Interviewer: What chemical problem does this site on 8-oxo-dGTP diphosphatase pose?

Designer: It mixes aromatic and aliphatic side chains with charges of both signs and exposed loop backbone. A binder has to cover the greasy parts without stranding polar groups away from water or a partner.

Interviewer: The target sequence is: MKKVINVVGAIIFSDNKILCAQRSEKMSLPLMWEFPGGKAEKNEIEKDALIREIREEMKCDLIVGDKVITTEHEYDFGIVRLTTYKCTLNKELPTLTEHKSIEWLSINELDKLNWAPADIPAVNKIMTEG

The starting design, a helical minibinder of 93 residues, is: DNMTLEQFYQLTDVMDRIYNEYVRLKAAGQISARADELIDEGLDLFYDFMFAGADIRPVRRIVAQIRGELDPESKLGRLFQRLDELLEEVQNN

Here is the predicted structure of the unmutated complex.
């Protein structure tokens, strides 16, 4: 079977707004917007990977809720899988470490951002279903 | 100044071509153990950069090591040269 790389993303709700993170100038697809997260490590449960990644990237504690969507893109060299989850924060505010900026947007404002292509299915699902 | 979607797709396209040639050479027993090990690690680092928000520098370093193990006139060597050129363009945007 082809190698699968599992990437997880957090759709973080606070006060009816969603945290959107802008990729830095040094990342692939720079300055595009994404739901923050990262690669699940070998044998790591996806929700634990999200908690770890958000703690590393934003220095806050994540409460992980329901799965929103899983998408896959197949290359000859492997499969990239992105799974996004609805999340909330446990009291701490995010601190930027790797991202260029963040924005807190209401659901109906999400389409104002230039989203990375991989994040678009999750954006669309949240905008239609909440 | 920044990586464009066109550059992103150029990178994934060249990596597909690298992977296909690598698999062919590996199945034919025509790749050194050192090159095989480096390319396996390089695929992981490429994933981290392209899809997981990692810095470009580890993938740049491993590509340089891989190129040092390959005949630069071989098909795989030329593909890694192309990958390195694309990564350099992206890094210098």
């Amino acid at each position: 079977m082809k190698k699968v790389i599992n990437v997880v993303g957090a759709i973080i709700f606070s006060d009816n707004k969603i945290l959107c993170a802008q990729r830095s100038e040094k990342m692939s697809l720079p300055l595009m917007w994404e739901f923050p997260g990262g690669k699940a490590e070998k044998n790591e449960i996806e929700k634990d990977a999200l908690i770890r990644e958000i703690r590393e990237e934003m220095k806050c504690d994540l409460i992980v809720g329901d799965k929103v969507i899983t998408t896959e893109h197949e290359y000859d060299f492997g499969i990239v899988r992105l799974t996004t989850y609805k999340c909330t924060l446990n009291k701490e505010l995010p601190t930027l470490t790797e991202h260029k900026s963040i924005e807190w947007l209401s659901i109906n404002e999400l389409d104002k951002l230039n989203w990375a292509p991989a994040d678009i299915p999750a954006v669309n699902k949240i905008m239609t279903e909440g | 100044d920044n990586m464009t979607l066109e550059q992103f797709y150029q990178l994934t396209d060249v990596m597909d071509r690298i992977y296909n040639e690598y698999v062919r050479l590996k199945a034919a027993g025509q790749i050194s153990a050192r090159a095989d090990e480096l390319i396996d690690e390089g695929l992981d680092l490429f994933y981290d950069f392209m899809f997981a928000g990692a810095d470009i520098r580890p993938v740049r370093r491993i590509v340089a090591q891989i190129r040092g193990e390959l005949d630069p006139e071989s098909k795989l060597g030329r593909l890694f040269q192309r990958l390195d050129e694309l990564l350099e363009e992206v890094q210098n945007n």

How should I read the comparisons?

Designer: Each mutant carries substitutions in the binder and is compared with the template, the best design so far. All structures, gains, losses and neutral effects are computed estimates, not measurements.

Interviewer: Is binding to the target diminished in the mutant with F8->I and F49->L?

Designer: Yes, greatly diminished, by prediction. In the template, F8 on helix 1 rests against target L29, while F49 on helix 2 touches target S28 and hydrogen-bonds to it through its own backbone. The mutant has no reliable placement on the target. Smaller aliphatic side chains may cover this loop poorly, but neither substitution can be blamed alone.

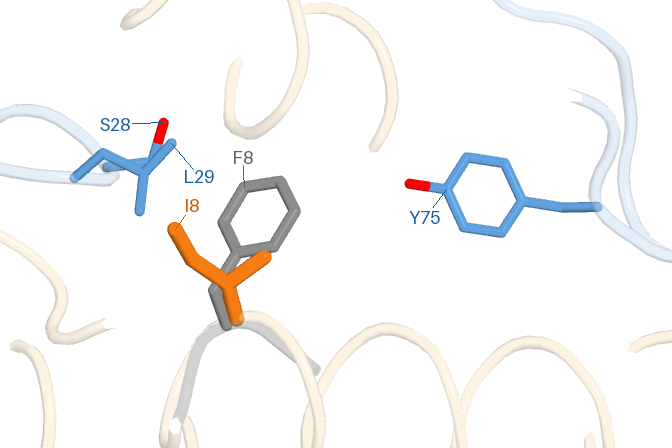
F8->I is overlaid on the template's pose, with the old side chain gray, the new one orange, and target S28, L29 and Y75 blue. Dashes in these pictures mark polar contacts in a single prediction; a bond that most other predictions lack is treated as absent in the text.

Interviewer: What is your best estimate of whether L5->M, M15->K and N20->Y strengthen, weaken or preserve binding?

Designer: They weaken it sharply, by this estimate. Along the template's first helix, L5 meets target P117, M15 meets target F77, and N20 hydrogen-bonds to target D76. The new contacts are uncertain. Lysine may put a charge where F77 needs nonpolar cover, and tyrosine may be too long to keep the hydrogen bond.

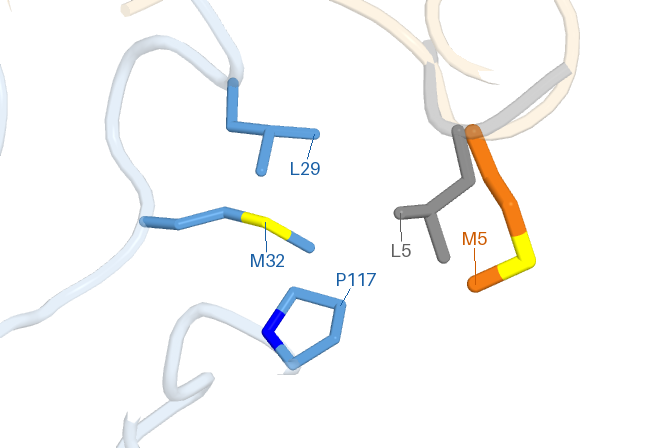
L5->M is overlaid on the template's pose near target L29, M32 and P117.

Interviewer: Will L5->M, F46->V and F49->H let the binder engage the target more strongly?

Designer: No, far less strongly, as modelled. The original residues touch target P117, F77 and S28, respectively, and no convincing complex emerges after the change. One possible cost is that valine is too short to replace the ring of F46 against the target's F77.

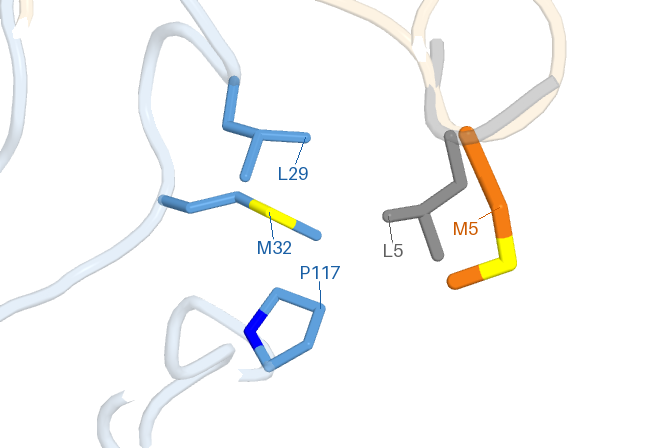
Target L29, M32 and P117 appear with L5->M, superimposed on the template's pose.

Interviewer: What is the expected binding outcome of L5->R, T12->V and D16->N?

Designer: Probably much diminished binding. Besides the L5 contact, the template has T12 against target Y75 and F77, and D16 hydrogen-bonded to the backbone of target D76 and F77. The mutant adds a positive charge and removes a negative charge and a hydroxyl, but its position is too uncertain to show which matters.

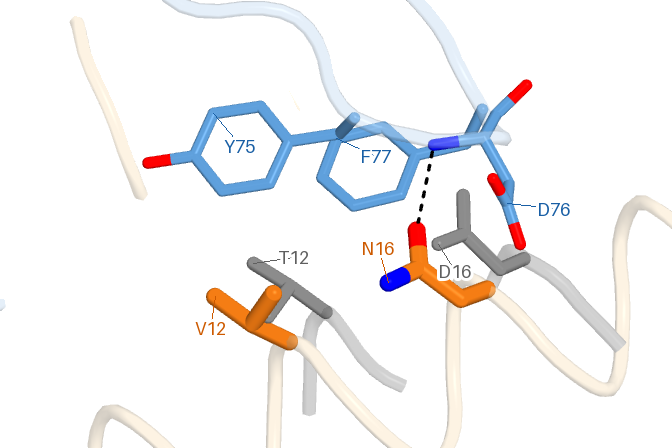
D16->N and T12->V are shown with target Y75, D76 and F77.

Interviewer: Is binding lost with M15->F, F46->G and Y47->R?

Designer: Yes, predicted binding declines steeply. All three original residues surround target F77. Y47 also hydrogen-bonds to that residue's backbone and touches target I5 and V80. The mutant cannot be placed with confidence. Glycine removes a side chain and tends to destabilize helices, while arginine brings charge to a greasy patch, so the enclosure may fall apart.

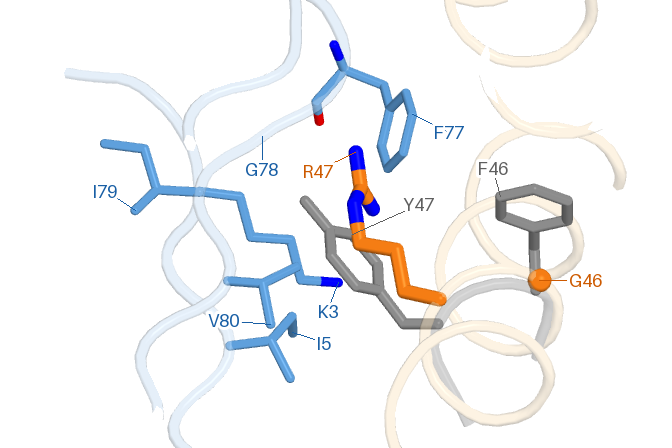
Y47->R and F46->G are overlaid on the template's pose beside target I5, F77 and V80.

Interviewer: Is binding diminished in the mutant with M15->K, N20->D and A52->V?

Designer: Yes, the computed loss is large. The template's M15 covers target F77, its N20 hydrogen-bonds to target D76, and its A52 only grazes target K39. No trustworthy new contacts are available. Aspartate could repel D76, and this is another loss involving M15->K, although always in company.

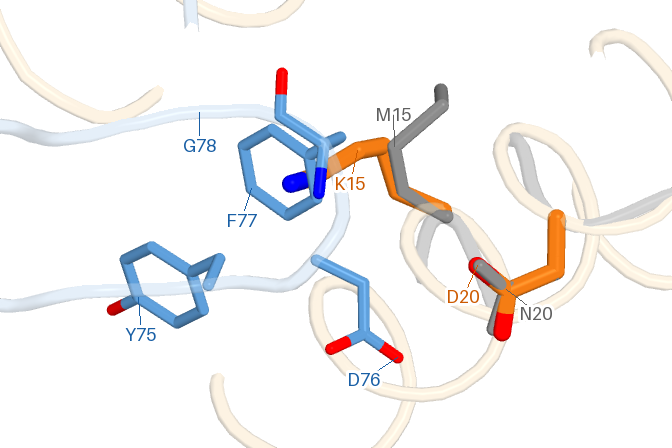
M15->K and N20->D are superimposed on the template's pose near target D76 and F77.

Interviewer: Would you estimate that F8->Y, D16->M and F51->W strengthen, weaken or preserve binding?

Designer: They weaken it greatly, by this estimate. In the template, F8 touches target L29 and F51 nestles among target Y75, F77 and V80. The mutant's arrangement is unresolved. Tryptophan might crowd that space, and methionine cannot reproduce the hydrogen bonds from the binder's D16 side chain.

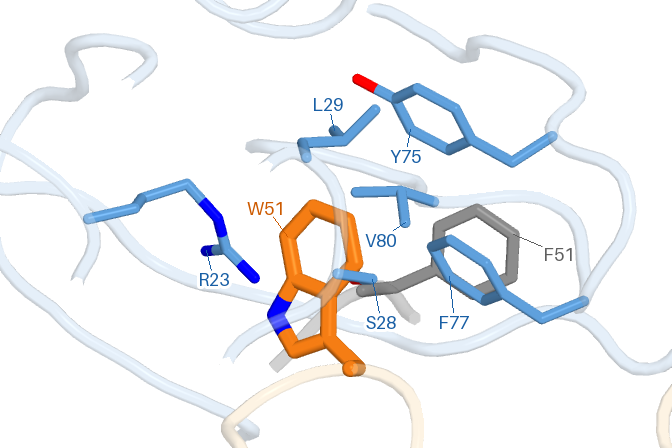
F51->W is shown with target residues including Y75, F77 and V80.

Interviewer: Will Y19->L and D55->P let the binder engage more strongly?

Designer: No, much less strongly, in the prediction. Y19 lies against target D76 and F77, whereas D55, in a binder loop, just brushes target K26. The mutant has no dependable binding position. Either lost aromatic surface or proline's restriction of the loop could be responsible.

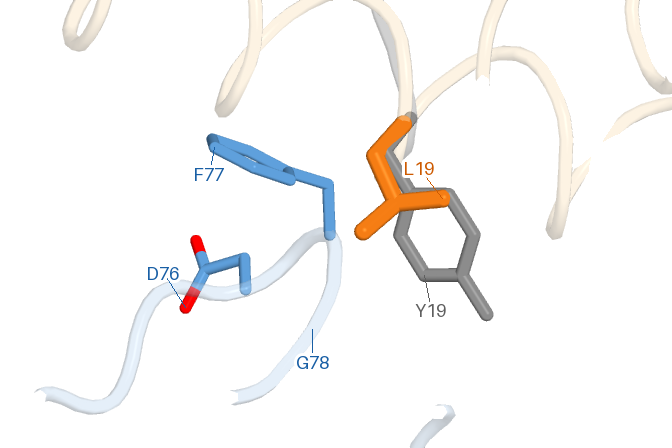
Y19->L is overlaid on the template's pose beside target D76, F77 and G78.

Interviewer: What outcome do you expect from D16->E and N20->S?

Designer: Probably a severe drop in binding. Both original residues hydrogen-bond to the target loop around D76, and their replacements cannot be located reliably against it. Charge and polarity survive, but one side chain grows and the other shrinks, which suggests that reach matters here.

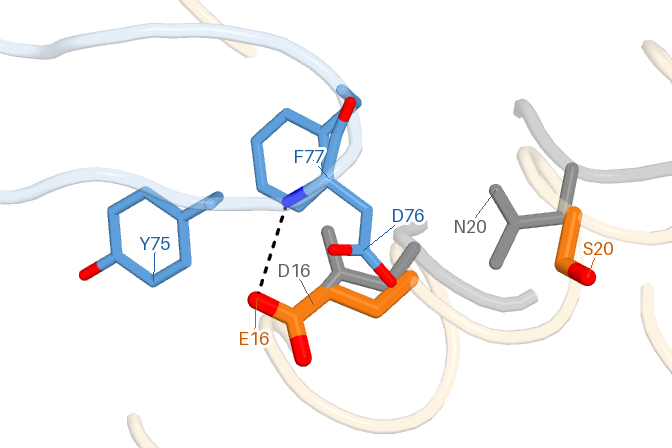
D16->E and N20->S appear with target Y75, D76 and F77.

Interviewer: Is binding lost with M15->L, D48->E and M50->H?

Designer: Yes, modelled binding falls a long way. The template's M15 touches target F77, D48 forms a salt bridge with target K39, and the backbone of M50 hydrogen-bonds to target S28. In principle the replacements could keep all of those, yet no credible complex results. The contacts do not explain this loss.

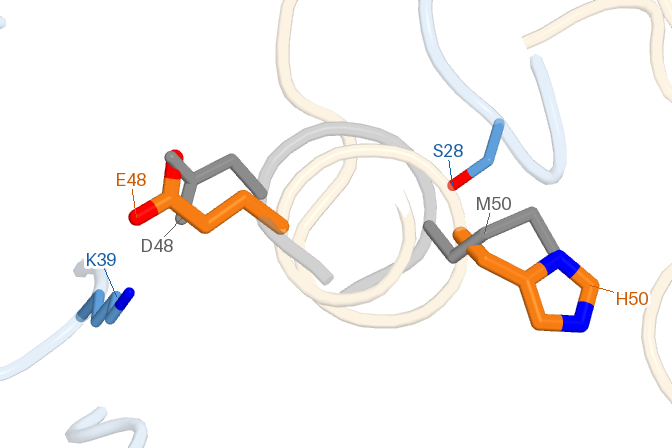
M50->H and D48->E are overlaid on the template's pose with target S28 and K39.

Interviewer: Is binding diminished with L5->E, D16->F and D48->M?

Designer: Yes, it is predicted to be heavily diminished. The new geometry is uncertain, but chemically this puts a charge where leucine meets target P117. It also removes the carboxylates that serve the target's loop backbone and K39. Any of these could contribute.

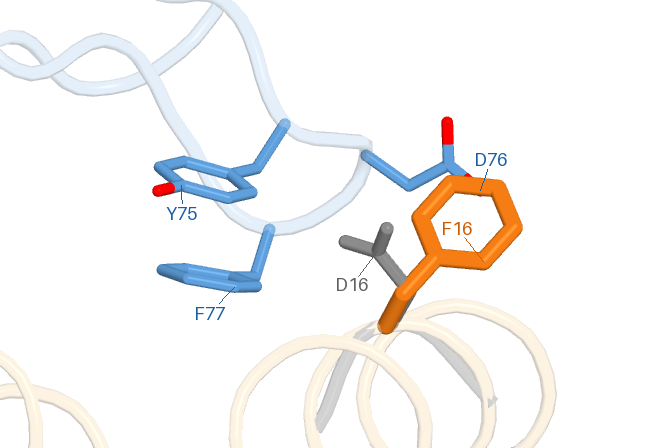
D16->F is superimposed on the template's pose near target Y75, D76 and F77.

Interviewer: What is your best estimate for Y47->M with A52->V: stronger, weaker or preserved binding?

Designer: Much stronger, by this estimate, and this mutant becomes the template. M47 keeps tyrosine's contacts with target I5 and F77 and adds G78, giving up V80 and the hydrogen bond to F77's backbone. V52 now sits against target I5 and K39, where alanine hardly reached K39. Binder L43 and D44 also settle against target K3, while packing on target L31 and P117, and that of binder F49 on target S28, is lost.

A flexible methionine and a larger nonpolar residue at 52 may seat helix 2 better, though their contributions cannot be separated. A52->V also appears in an earlier losing mutant, so it is no guarantee.

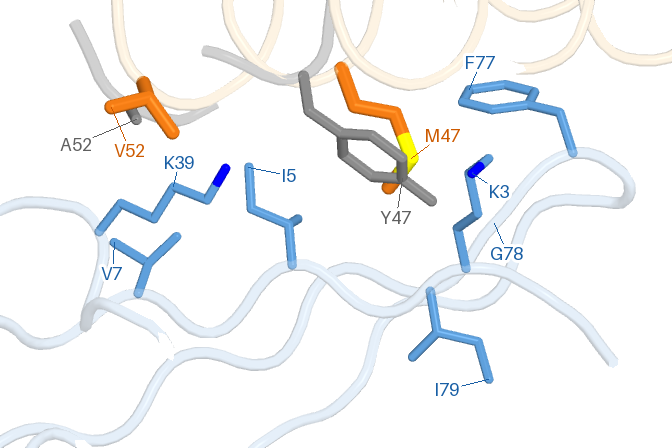
Y47->M and A52->V are shown with target K3, I5, K39, F77 and G78.

Interviewer: Will F8->Y, K75->R and F80->M let this template engage more strongly?

Designer: No, about as strongly, by prediction, so they are not kept. Y8 touches target L29 as phenylalanine does, and binder L5 regains target P117. Binder positions 75 and 80 lie on helix 4 and make no lasting target contact before or after.

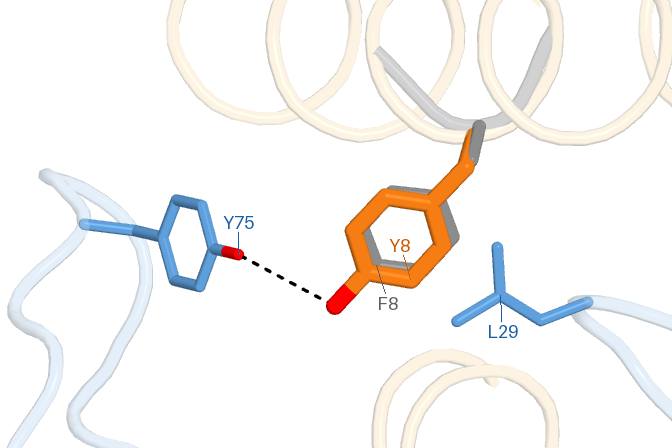
F8->Y appears with target L29 and Y75.

Interviewer: What is the expected outcome of T12->V with D16->N?

Designer: Probably unchanged binding, and the template stays. V12 keeps target Y75 but loses F77. N16 keeps the hydrogen bond to target D76's backbone and loses the one to F77's, while removing a negative charge close to D76. Those effects may cancel, amid other shifts in packing. The earlier loss with this pair plus L5->R now casts suspicion on arginine, although that template was different.

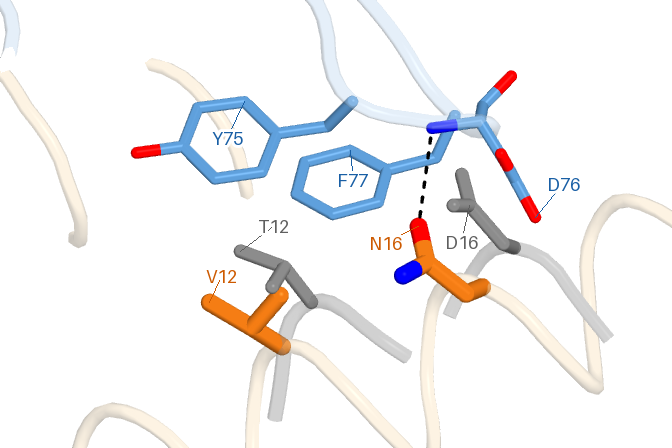
Target Y75, D76 and F77 are drawn beside D16->N and T12->V.

Interviewer: Is binding lost with Q7->D, F8->Y and K75->R?

Designer: No, there is a predicted gain, and all three enter the template. Y8 now reaches target S28 as well as L29, and binder L5 recovers target P117. Binder positions 7 and 75 have no persistent target contact in either form. Wider loop coverage may help, but F8->Y and K75->R are neutral alongside F80->M. The difference lies in adding Q7->D or retaining binder F80, and the contacts do not say which.

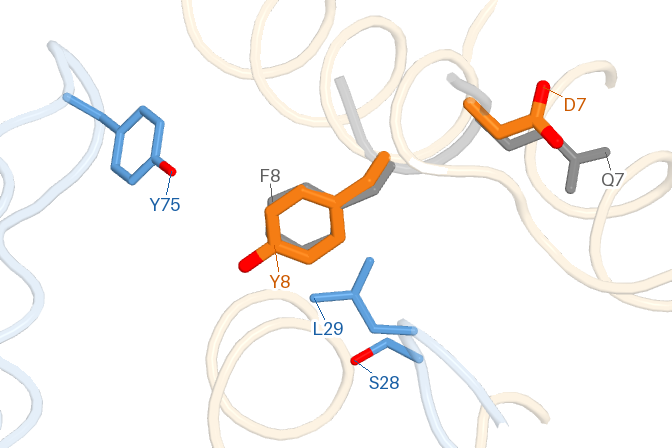
F8->Y and Q7->D are shown with target S28, L29 and Y75.

Interviewer: Is binding diminished in the mutant with F49->E, M50->A and F51->M?

Designer: Yes, greatly diminished, as computed. F49 and M50 both hydrogen-bond to target S28 through their backbones, whereas E49 has no stable contact and A50 only skims S28. M51 retains phenylalanine's partners, target Y75, F77 and V80. Elsewhere, binder D16 loses its hydrogen bond to target F77, binder M3 gains one to target L29, and target K3 trades a salt bridge with binder D40 for one with D48. My inference is that side chains help position the backbone, so even backbone bonds are vulnerable to substitution.

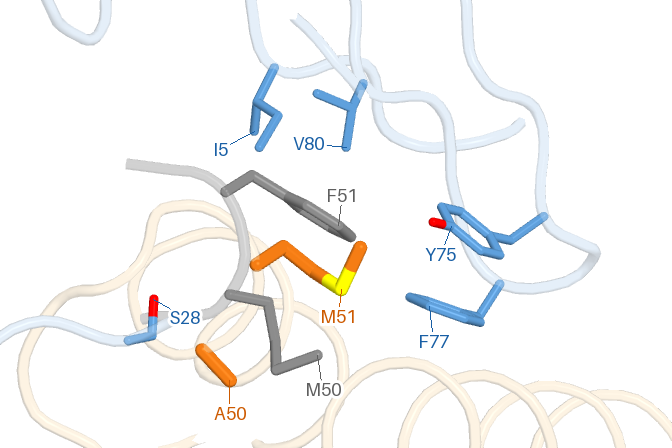
F51->M and M50->A appear with target S28, Y75, F77 and V80.

Interviewer: Do you estimate that L5->T and T12->V strengthen, weaken or preserve binding?

Designer: They weaken it, by this estimate. T5 loses leucine's contact with target P117, while V12 still meets target Y75 and F77. Binder N2 lets go of target P30, and binder Y8 gains a hydrogen bond to target Y75. Since T12->V appears in a neutral mutant, the shorter, more polar residue at 5 is the likelier cause, though it is not isolated.

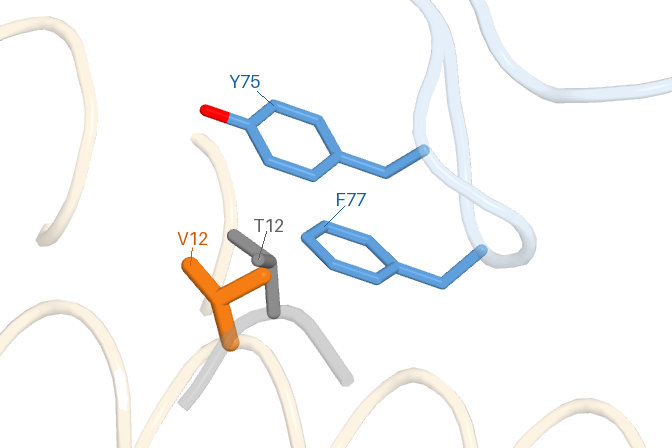
T12->V is shown beside target Y75 and F77.

Interviewer: Will D16->T and D44->R let the binder engage more strongly?

Designer: No, far less strongly, according to the prediction. T16 still touches target D76 but loses F77 and the hydrogen bonds to their backbone. D44 has a salt bridge with target K3; R44 gives that up and brings a positive charge near target K39. Both changes plausibly hurt.

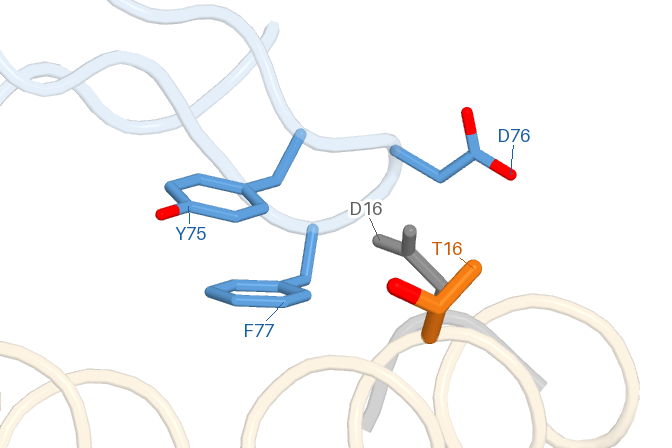
D16->T appears with target Y75, D76 and F77.

Interviewer: Which design comes out best overall?

Designer: The one carrying Q7->D, F8->Y, Y47->M, A52->V and K75->R. It is predicted to bind far better than the start, with a confidently modelled interface.

Its sequence is: DNMTLEDYYQLTDVMDRIYNEYVRLKAAGQISARADELIDEGLDLFMDFMFVGADIRPVRRIVAQIRGELDPESRLGRLFQRLDELLEEVQNN

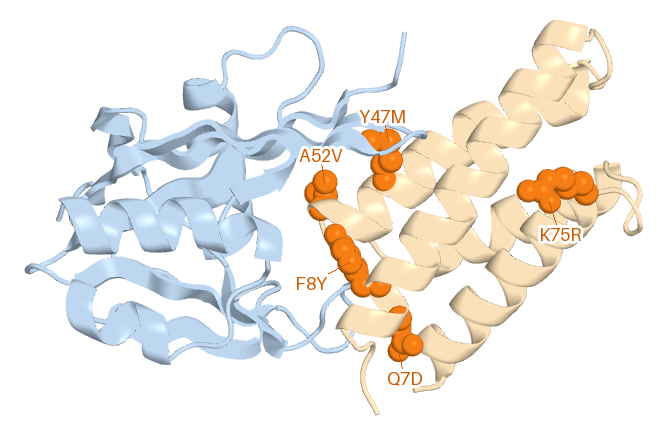
The final complex shows the target in pale blue and the binder in pale orange, with side chains that differ from the start as orange spheres.

Interviewer: What does this target want from a binder?

Designer: The predictions favor a largely nonpolar enclosure for target F77, built from binder M15, Y19, F46, M47 and F51, with T12 alongside. The largest gain comes with flexible methionine at 47 and valine at 52 together, both against target I5. Nearby, they favor an aromatic residue at binder position 8 for target S28 and L29, leucine at 5 for target P117, and keeping F49 and M50, whose backbones hold target S28.

For the polar groups, they favor aspartate at binder position 16, with asparagine tolerated in one pairing, and asparagine at 20 for target D76. Acidic residues at 40, 44 and 48 complement target K3 and K39.

Because the substitutions come in groups, warnings about single positions remain inferences. Still, the predictions argue against putting charge into the enclosure around target F77, shrinking binder F46 or F49, changing the reach of the hydrogen-bonding residues at 16 and 20, or facing the target's lysines with positive charge.